Biochemist: The target is a TIGR00299 family protein from Caldicoprobacter: MKVIETNIDDMSGEFLGFLMELLLQHNALDVWYTPIYMKKNRPGVKVSVLCHPQDQEKLEDILLRETTTLGVRSYSAFRKTLQRQWIKVSTRYGYIRIKVAYGDGVFKAAPEYEDCRLASRTYGVSLREIYDEAMQEFSKLDIKLKVLESNV

The starting minibinder is: GEDDEEEERERRRLQEEIQRLADELLDLLIELKRKARNGKDRREAARAIREFFRIMAIYAESDNTSPGKRRIIRLMERLIRKIEEALRRR

This is the structural model for those sequences.
């Protein structure tokens, strides 16, 4: 993966919002801003763009065209990620998907927010109660999944 | 009507069976991994674990119909038999 960066000290928040949307529309994996102080203590932002190498040139061209910057810099970034899978549980409020993430002796699980939100709206029950019910149902598998992953 | 109630009971029964089989599979997978003696055994256990997660993902994306649930159960039972055979060889 690649990170592309440039520092900008003369663009409005509205324009930075437009820039973020434009970069995401052109296959940026992520875009973020870091507040910085530039020479002469000028407040500015560092624009950072994460992308696949095949999208790098296009995203660099957008930054050069759409901002006042005269140059962009880049570096390679490596990412360690967990495997991700869905496990569905049945609750009194319907089915809720549990996103499980695992690998290298790590196991994490959480209910899928949108499933919980829809169930909460449909049944008139707090989001917290839906979450707790889903995790209670998932607990029937949780300990064994943790044991299974811990023996890697 | 009454057919709807009977279908709901069948869906609930199949759902409970899926939960039971998932619990059984996890016990078997833990045992298969624990009894691995060499690289071949470890690769066999890893394949079985991947198949378990594949079946669970298929279930998560399913339409929750009784035919769909029966299909999931058949996949789980086939995996159980495969693991049991592997354990007998160890």
């Amino acid at each position: 993966m690649k990170v592309i960066e440039t520092n900008i000290d003369d663009m409005s928040g509205e324009f930075l919002g437009f820039l973020m949307e434009l970069l995401l529309q052109h296959n940026a994996l992520d875009v973020w801003y870091t507040p910085i102080y530039m020479k002469k203590n000028r407040p500015g932002v560092k624009v950072s763009v994460l992308c696949h190498p095949q999208d790098q040139e296009k995203l660099e061209d957008i930054l050069l065209r759409e901002t006042t910057t005269l140059g962009v810099r880049s570096y390679s970034a490596f990412r360690k990620t967990l495997q991700r899978q869905w496990i569905k549980v049945s609750t009194r409020y319907g089915y809720i998907r549990i996103k499980v993430a695992y690998g290298d002796g790590v196991f994490k699980a959480a209910p899928e927010y949108e499933d919980c939100r829809l169930a909460s709206r449909t049944y008139g029950v707090s989001l917290r109660e839906i979450y707790d019910e889903a995790m209670q149902e998932f607990s029937k598998l949780d300990i064994k999944l943790k044991v299974l992953e811990s023996n890697v | 009507g009454e057919d709807d109630e009977e279908e709901e009971r069948e869906r609930r029964r199949l759902q409970e069976e899926i939960q039971r089989l998932a619990d059984e599979l996890l016990d078997l997978l833990i045992e298969l991994k624990r009894k691995a003696r060499n690289g071949k055994d470890r690769r066999e256990a890893a394949r079985a674990i991947r198949e378990f997660f594949r079946i669970m993902a298929i279930y998560a994306e399913s339409d929750n119909t009784s035919p769909g649930k029966r299909r999931i159960i058949r996949l789980m039972e086939r995996l159980i038999r495969k693991i049991e055979e592997a354990l007998r060889r160890r």

Structural biologist: All structures and outcomes here are computed rather than measured, with each mutation's effect inferred from a predicted interface.

Biochemist: The first trial changes Gln19 to Asp in the binder's first helix. What happens?

Structural biologist: Predicted affinity rises, and this becomes the working design. Gln19 only grazes target Glu137 and Lys140, and Asp19 makes no stable contact. Binder Asp23 and Met56 even lose some packing, so the contacts don't explain the gain.

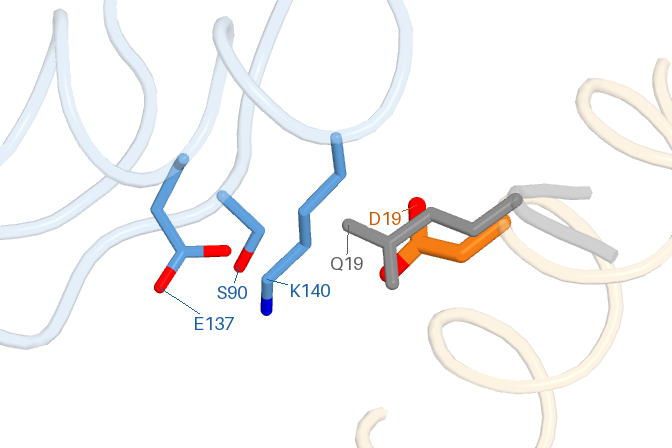
Gln19 to Asp, with the old side chain gray, the new one orange, and target Ser90, Glu137 and Lys140 blue. Throughout, dashed lines are the polar contacts of just the one model drawn; only those that persist from model to model count as bonds in the text.

Biochemist: What about Tyr59 to Phe, in the second helix?

Structural biologist: Predicted affinity falls, so Tyr59 stays. Both residues lie against target Lys88 and hydrogen-bond to it through their backbone. Removing the hydroxyl has a cost that these contacts don't reveal.

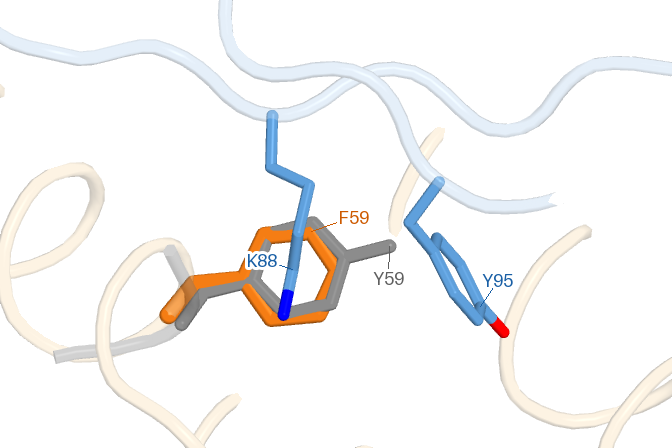
Tyr59 to Phe, beside target Lys88 and Tyr95.

Biochemist: Suppose Leu26 to Trp, Asp27 to Tyr, Tyr59 to Gln and Ala60 to Gln come together.

Structural biologist: Then predicted affinity falls sharply, and the binder cannot be placed reliably. In the working design, Leu26 nestles against target Leu141, Lys144 and Leu145, while Asp27 forms a salt bridge with Lys144. Large aromatics may crowd that site, though the glutamines could also contribute.

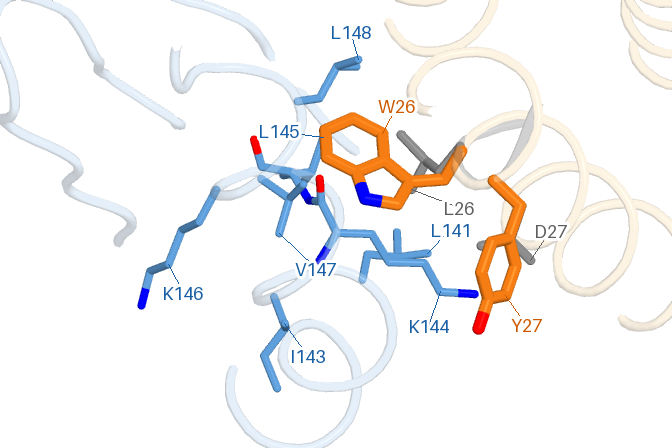
Leu26 to Trp and Asp27 to Tyr, overlaid on the earlier pose near target Leu141, Lys144 and Leu145.

Biochemist: And Lys33 to Thr, Ile49 to His, Phe52 to Tyr and Phe53 to Tyr?

Structural biologist: That brings a large fall in predicted affinity, with no dependable pose. Beforehand, Lys33 hydrogen-bonds to the target backbone at Leu148 and Ser150, Ile49 meets target Leu148, and Phe53 meets target Gln85 and Leu145. Threonine may be too short, and the added polar groups may suit those leucines poorly.

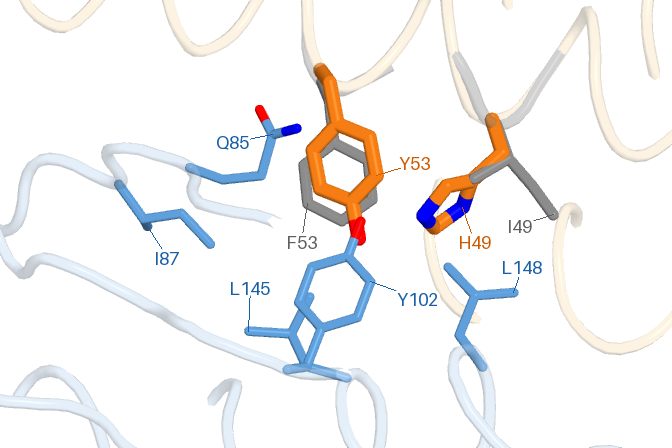
Phe53 to Tyr and Ile49 to His, overlaid on the earlier pose near target Gln85, Leu145 and Leu148.

Biochemist: How do Asp23 to Trp, Asp27 to Glu, Ala57 to Trp and Glu61 to Ser fare?

Structural biologist: Predicted affinity falls steeply, leaving the binding mode uncertain. The original aspartates both pair with target Lys144, and Glu61 pairs with target Arg97. Lost charge could matter, as could a bulky ring where Ala57 just brushes target Trp86.

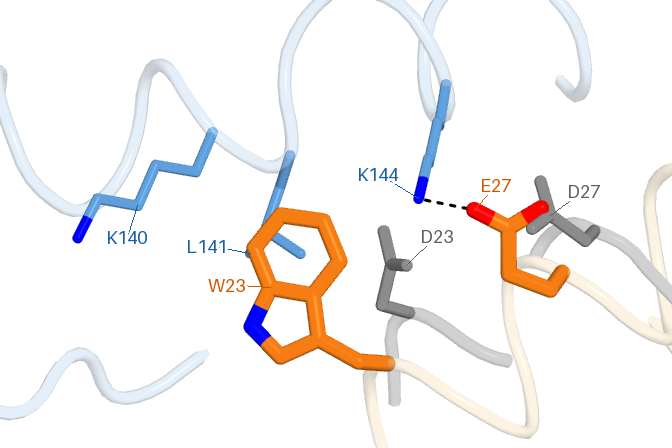
Asp23 to Trp and Asp27 to Glu, with target Lys140, Leu141 and Lys144.

Biochemist: The next trial combines Ile49 to Ser, Phe53 to Leu, Ala60 to Asn and Asn64 to Asp.

Structural biologist: Together they make predicted affinity fall a long way, and no convincing complex emerges. Shrinking binder residues 49 and 53 plausibly uncovers target Leu148 and Leu145. The other mutations alter residues that touch target Arg97, Lys88 and Tyr95, so the cause stays open.

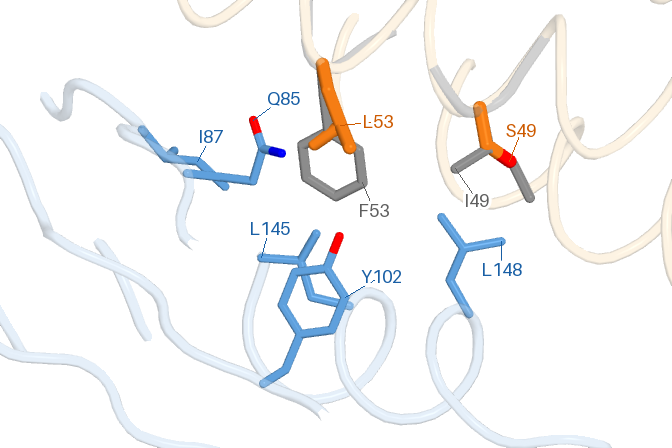
Phe53 to Leu and Ile49 to Ser, overlaid on the earlier pose near target Gln85, Leu145 and Leu148.

Biochemist: What does Ile30 to Val do alone, in the first helix?

Structural biologist: Predicted affinity falls. Isoleucine reaches target Lys144, Val147 and Leu148, whereas valine, one carbon smaller, misses Lys144. Binder Asp27 also loses its packing against that lysine, and new contacts from binder Gln15 and Lys33 apparently don't compensate.

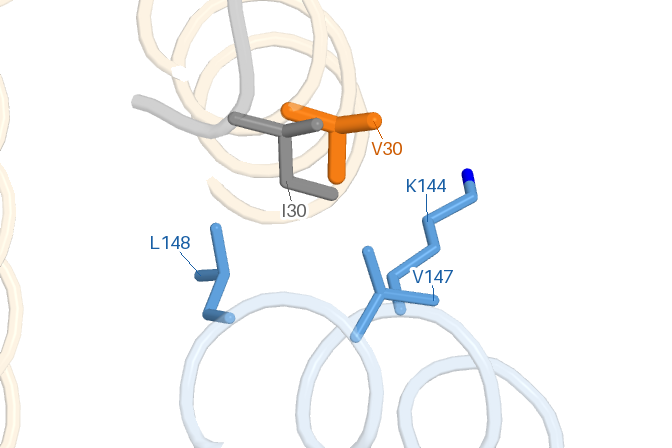
Ile30 to Val, with target Lys144, Val147 and Leu148.

Biochemist: And Phe52 to Gln, in the second helix?

Structural biologist: Predicted affinity falls sharply, and the pose becomes unreliable. Phe52 only skims target Leu145, so direct contact explains little. Its ring may instead support the binder's own hydrophobic core, a job polar glutamine would do poorly.

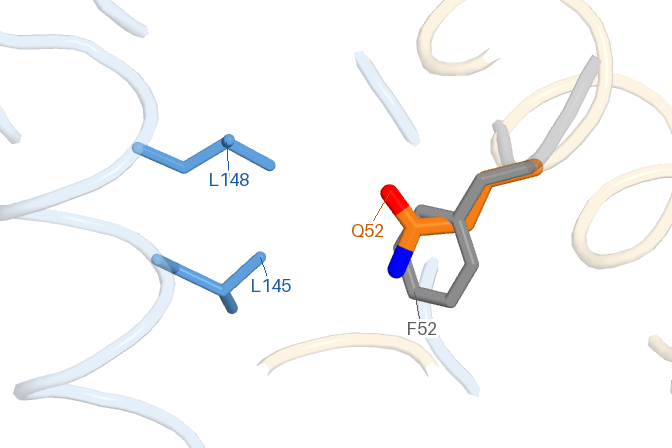
Phe52 to Gln, overlaid on the earlier pose near target Leu145 and Leu148.

Biochemist: What follows from Gln15 to Thr, Asp27 to Asn, Met56 to Leu and Asn64 to Thr?

Structural biologist: A steep fall in predicted affinity, without a trustworthy pose. Neutral Asn27 cannot keep the salt bridge to target Lys144, and threonine may not reproduce the hydrogen bond from loop residue Asn64 to target Lys88. Neither effect is isolated here.

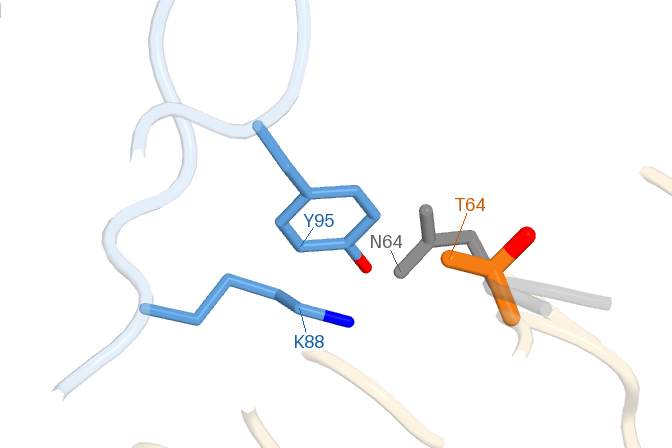
Asn64 to Thr, beside target Lys88 and Tyr95.

Biochemist: Take Asp23 to Gln, Ile30 to Leu, Lys33 to Leu and Glu61 to Asp.

Structural biologist: Here predicted affinity falls heavily, and the binder's placement is unresolved. Gln23 lacks the charge that pairs with target Lys144, and Leu33 cannot make lysine's side-chain hydrogen bonds to the target backbone. Both losses might loosen the first helix's hold.

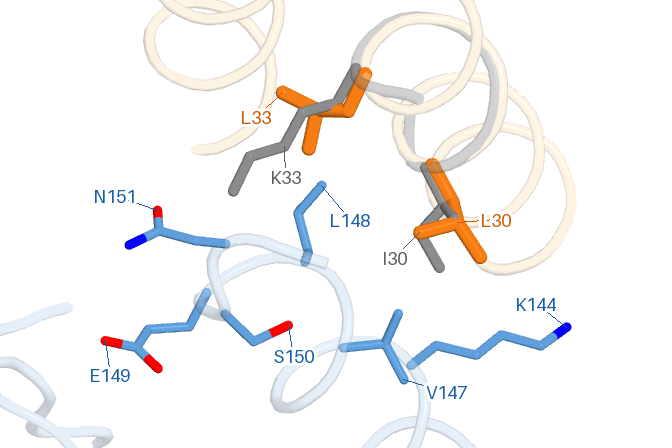
Ile30 to Leu and Lys33 to Leu, overlaid on the earlier pose near target Lys144, Leu148 and Ser150.

Biochemist: What about Ile30 to Val, Phe53 to Trp, Ser62 to Asp and Arg71 to Ser?

Structural biologist: Predicted affinity falls. Trp53 keeps phenylalanine's contacts and adds a hydrogen bond to target Glu149, but binder loop positions 62 and 64 lose theirs to target Lys88. Val30 retains its partners this time, though it is unfavorable alone, and position 71 has none before or after. The loop's losses may outweigh any gain.

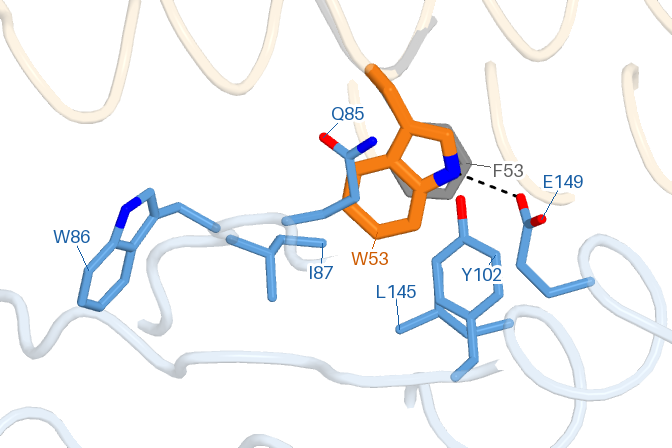
Phe53 to Trp, with target Gln85, Leu145 and Glu149.

Biochemist: And Glu61 to Ala by itself, in the second helix?

Structural biologist: Predicted affinity holds about steady, and the working design keeps Glu61. Its salt bridge to target Arg97 disappears, while binder Ser62 gains a backbone hydrogen bond to target Lys88. The bridge seems dispensable, or the new bond offsets its loss.

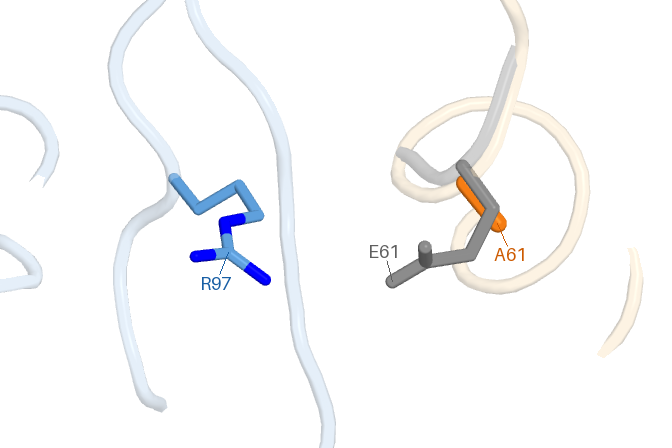
Glu61 to Ala, beside target Arg97.

Biochemist: How does Leu29 to Asp turn out, in the first helix?

Structural biologist: Predicted affinity falls greatly, with no reliable complex to inspect. Leu29 rests against target Leu148, and burying a carboxylate beside that nonpolar side chain is probably costly.

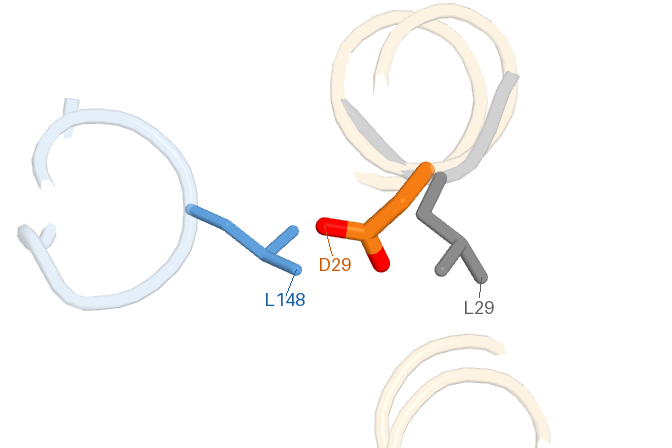
Leu29 to Asp, overlaid on the earlier pose near target Leu148.

Biochemist: Next come Glu16 to Gly, Lys35 to Arg, Phe53 to Trp and Ala86 to Leu.

Structural biologist: Predicted affinity rises sharply, and all four join Asp19 in the working design. Like phenylalanine, Trp53 touches target Gln85 and Leu145, but its larger ring also reaches Ile87, and its NH can supply the new hydrogen bond to Glu149. Binder Met56 regains target Ile87, binder Ser62 adds a backbone bond to target Lys88, and binder Glu61 loses its salt bridge.

The other three mutated positions make no lasting target contact before or after. Tryptophan is a tempting explanation, but it is never tested alone, and its earlier combination is unfavorable. The others might act through the binder's fold.

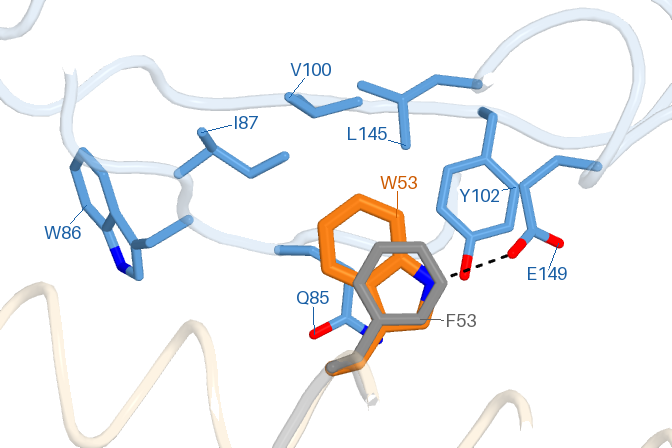
Phe53 to Trp, among target Gln85, Ile87, Leu145 and Glu149.

Biochemist: On that background, what do Asp23 to Leu, Leu26 to Met, Ala60 to Val and Lys69 to Ala do?

Structural biologist: Predicted affinity falls far below the working design's. Leu23 and Val60 add packing, and Met26 keeps leucine's partners. However, Asp23's salt bridge to target Lys144 goes, along with Lys69's hydrogen bond to target Tyr95 and Ser62's backbone bond to target Lys88. Extra nonpolar contact seems a poor substitute here.

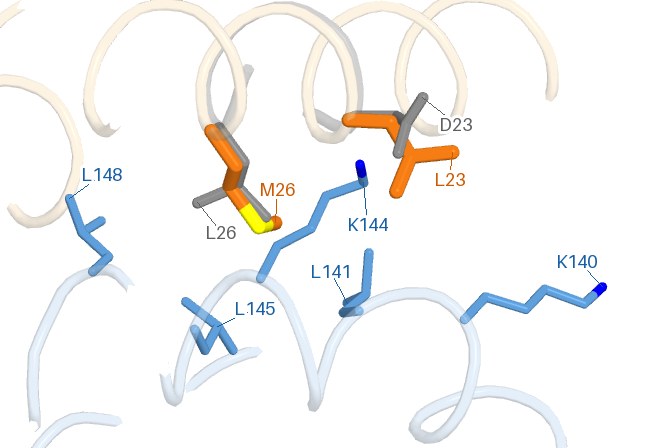
Leu26 to Met and Asp23 to Leu, with target Leu141, Lys144 and Leu145.

Biochemist: What happens with Tyr59 to Lys?

Structural biologist: There is a large fall in predicted affinity. Lys59 hydrogen-bonds to the backbone of target Lys88, but loses tyrosine's packing and the bond from its own backbone. Placing a positive charge beside another lysine may add repulsion.

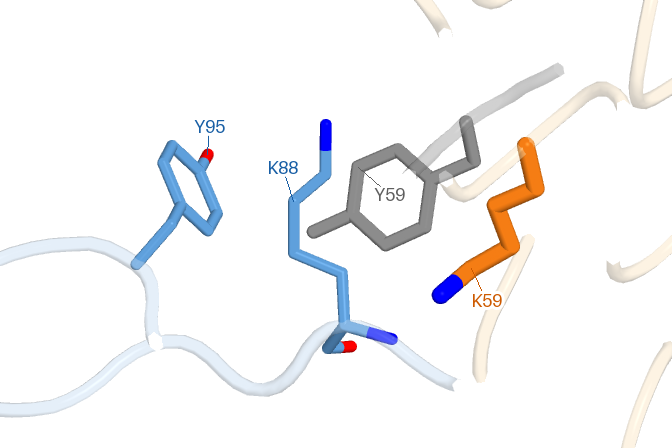
Tyr59 to Lys, beside target Lys88 and Tyr95.

Biochemist: And Tyr59 to Trp?

Structural biologist: Predicted affinity is essentially unchanged, so tyrosine stays. Tryptophan preserves the contacts with target Lys88, adds a hydrogen bond to that residue's backbone and reaches target Tyr95, without evident benefit.

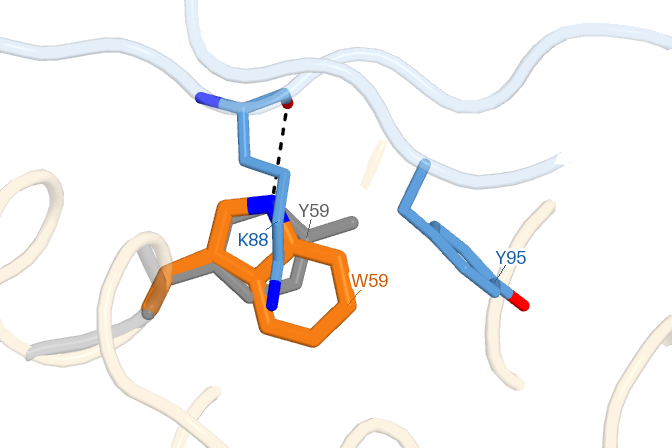
Tyr59 to Trp, beside target Lys88 and Tyr95.

Biochemist: What about Tyr59 to His?

Structural biologist: Again predicted affinity stays about level, and tyrosine remains. Histidine keeps the packing and backbone bond to target Lys88. Since tyrosine, tryptophan and histidine do comparably while phenylalanine and lysine do worse, the position may prefer a ring bearing a polar group, though phenylalanine is tested on an earlier background.

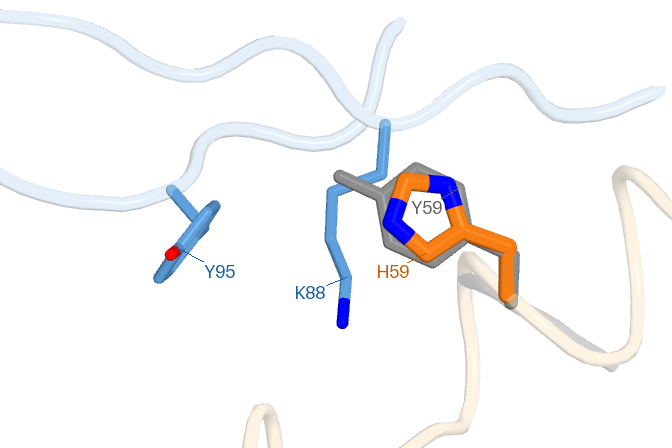
Tyr59 to His, beside target Lys88 and Tyr95.

Biochemist: Which design is best overall?

Structural biologist: The one carrying Glu16 to Gly, Gln19 to Asp, Lys35 to Arg, Phe53 to Trp and Ala86 to Leu. Its interface is confidently modelled, and its predicted affinity is far above the start's: GEDDEEEERERRRLQGEIDRLADELLDLLIELKRRARNGKDRREAARAIREFWRIMAIYAESDNTSPGKRRIIRLMERLIRKIEELLRRR

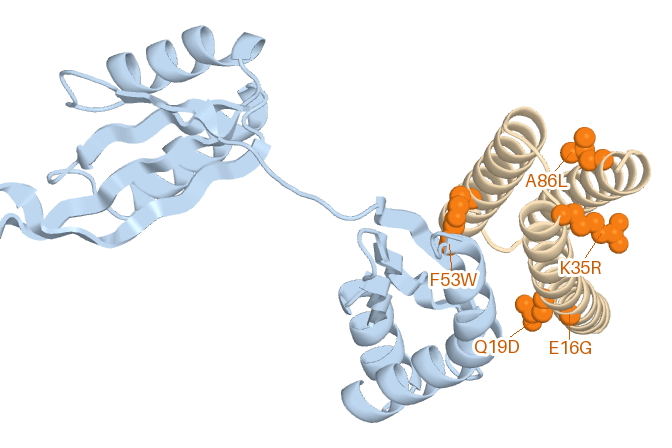
The final complex, with the target pale blue, the binder pale orange and the side chains that differ from the start as orange spheres.

Biochemist: So what does this target want from a binder?

Structural biologist: The predictions favor hydrophobic binder residues Leu26, Leu29, Ile30 and Ile49 against the target helix bearing Leu141, Leu145 and Leu148. Around them, acidic residues at 23 and 27 pair with target Lys144, and Lys33 bonds to the target backbone. In the best design, Trp53 spans that helix and the neighboring target strand. Much of this rests on combined mutations, so individual preferences are tentative.

Near target Lys88 and Tyr95, the predictions favor a polar aromatic at binder position 59 and hydrogen-bonding side chains at 62, 64 and 69, while Glu61 appears optional. They disfavor aspartate at 29, valine at 30, phenylalanine or lysine at 59, and glutamine in place of Phe52, even though that ring hardly meets the target.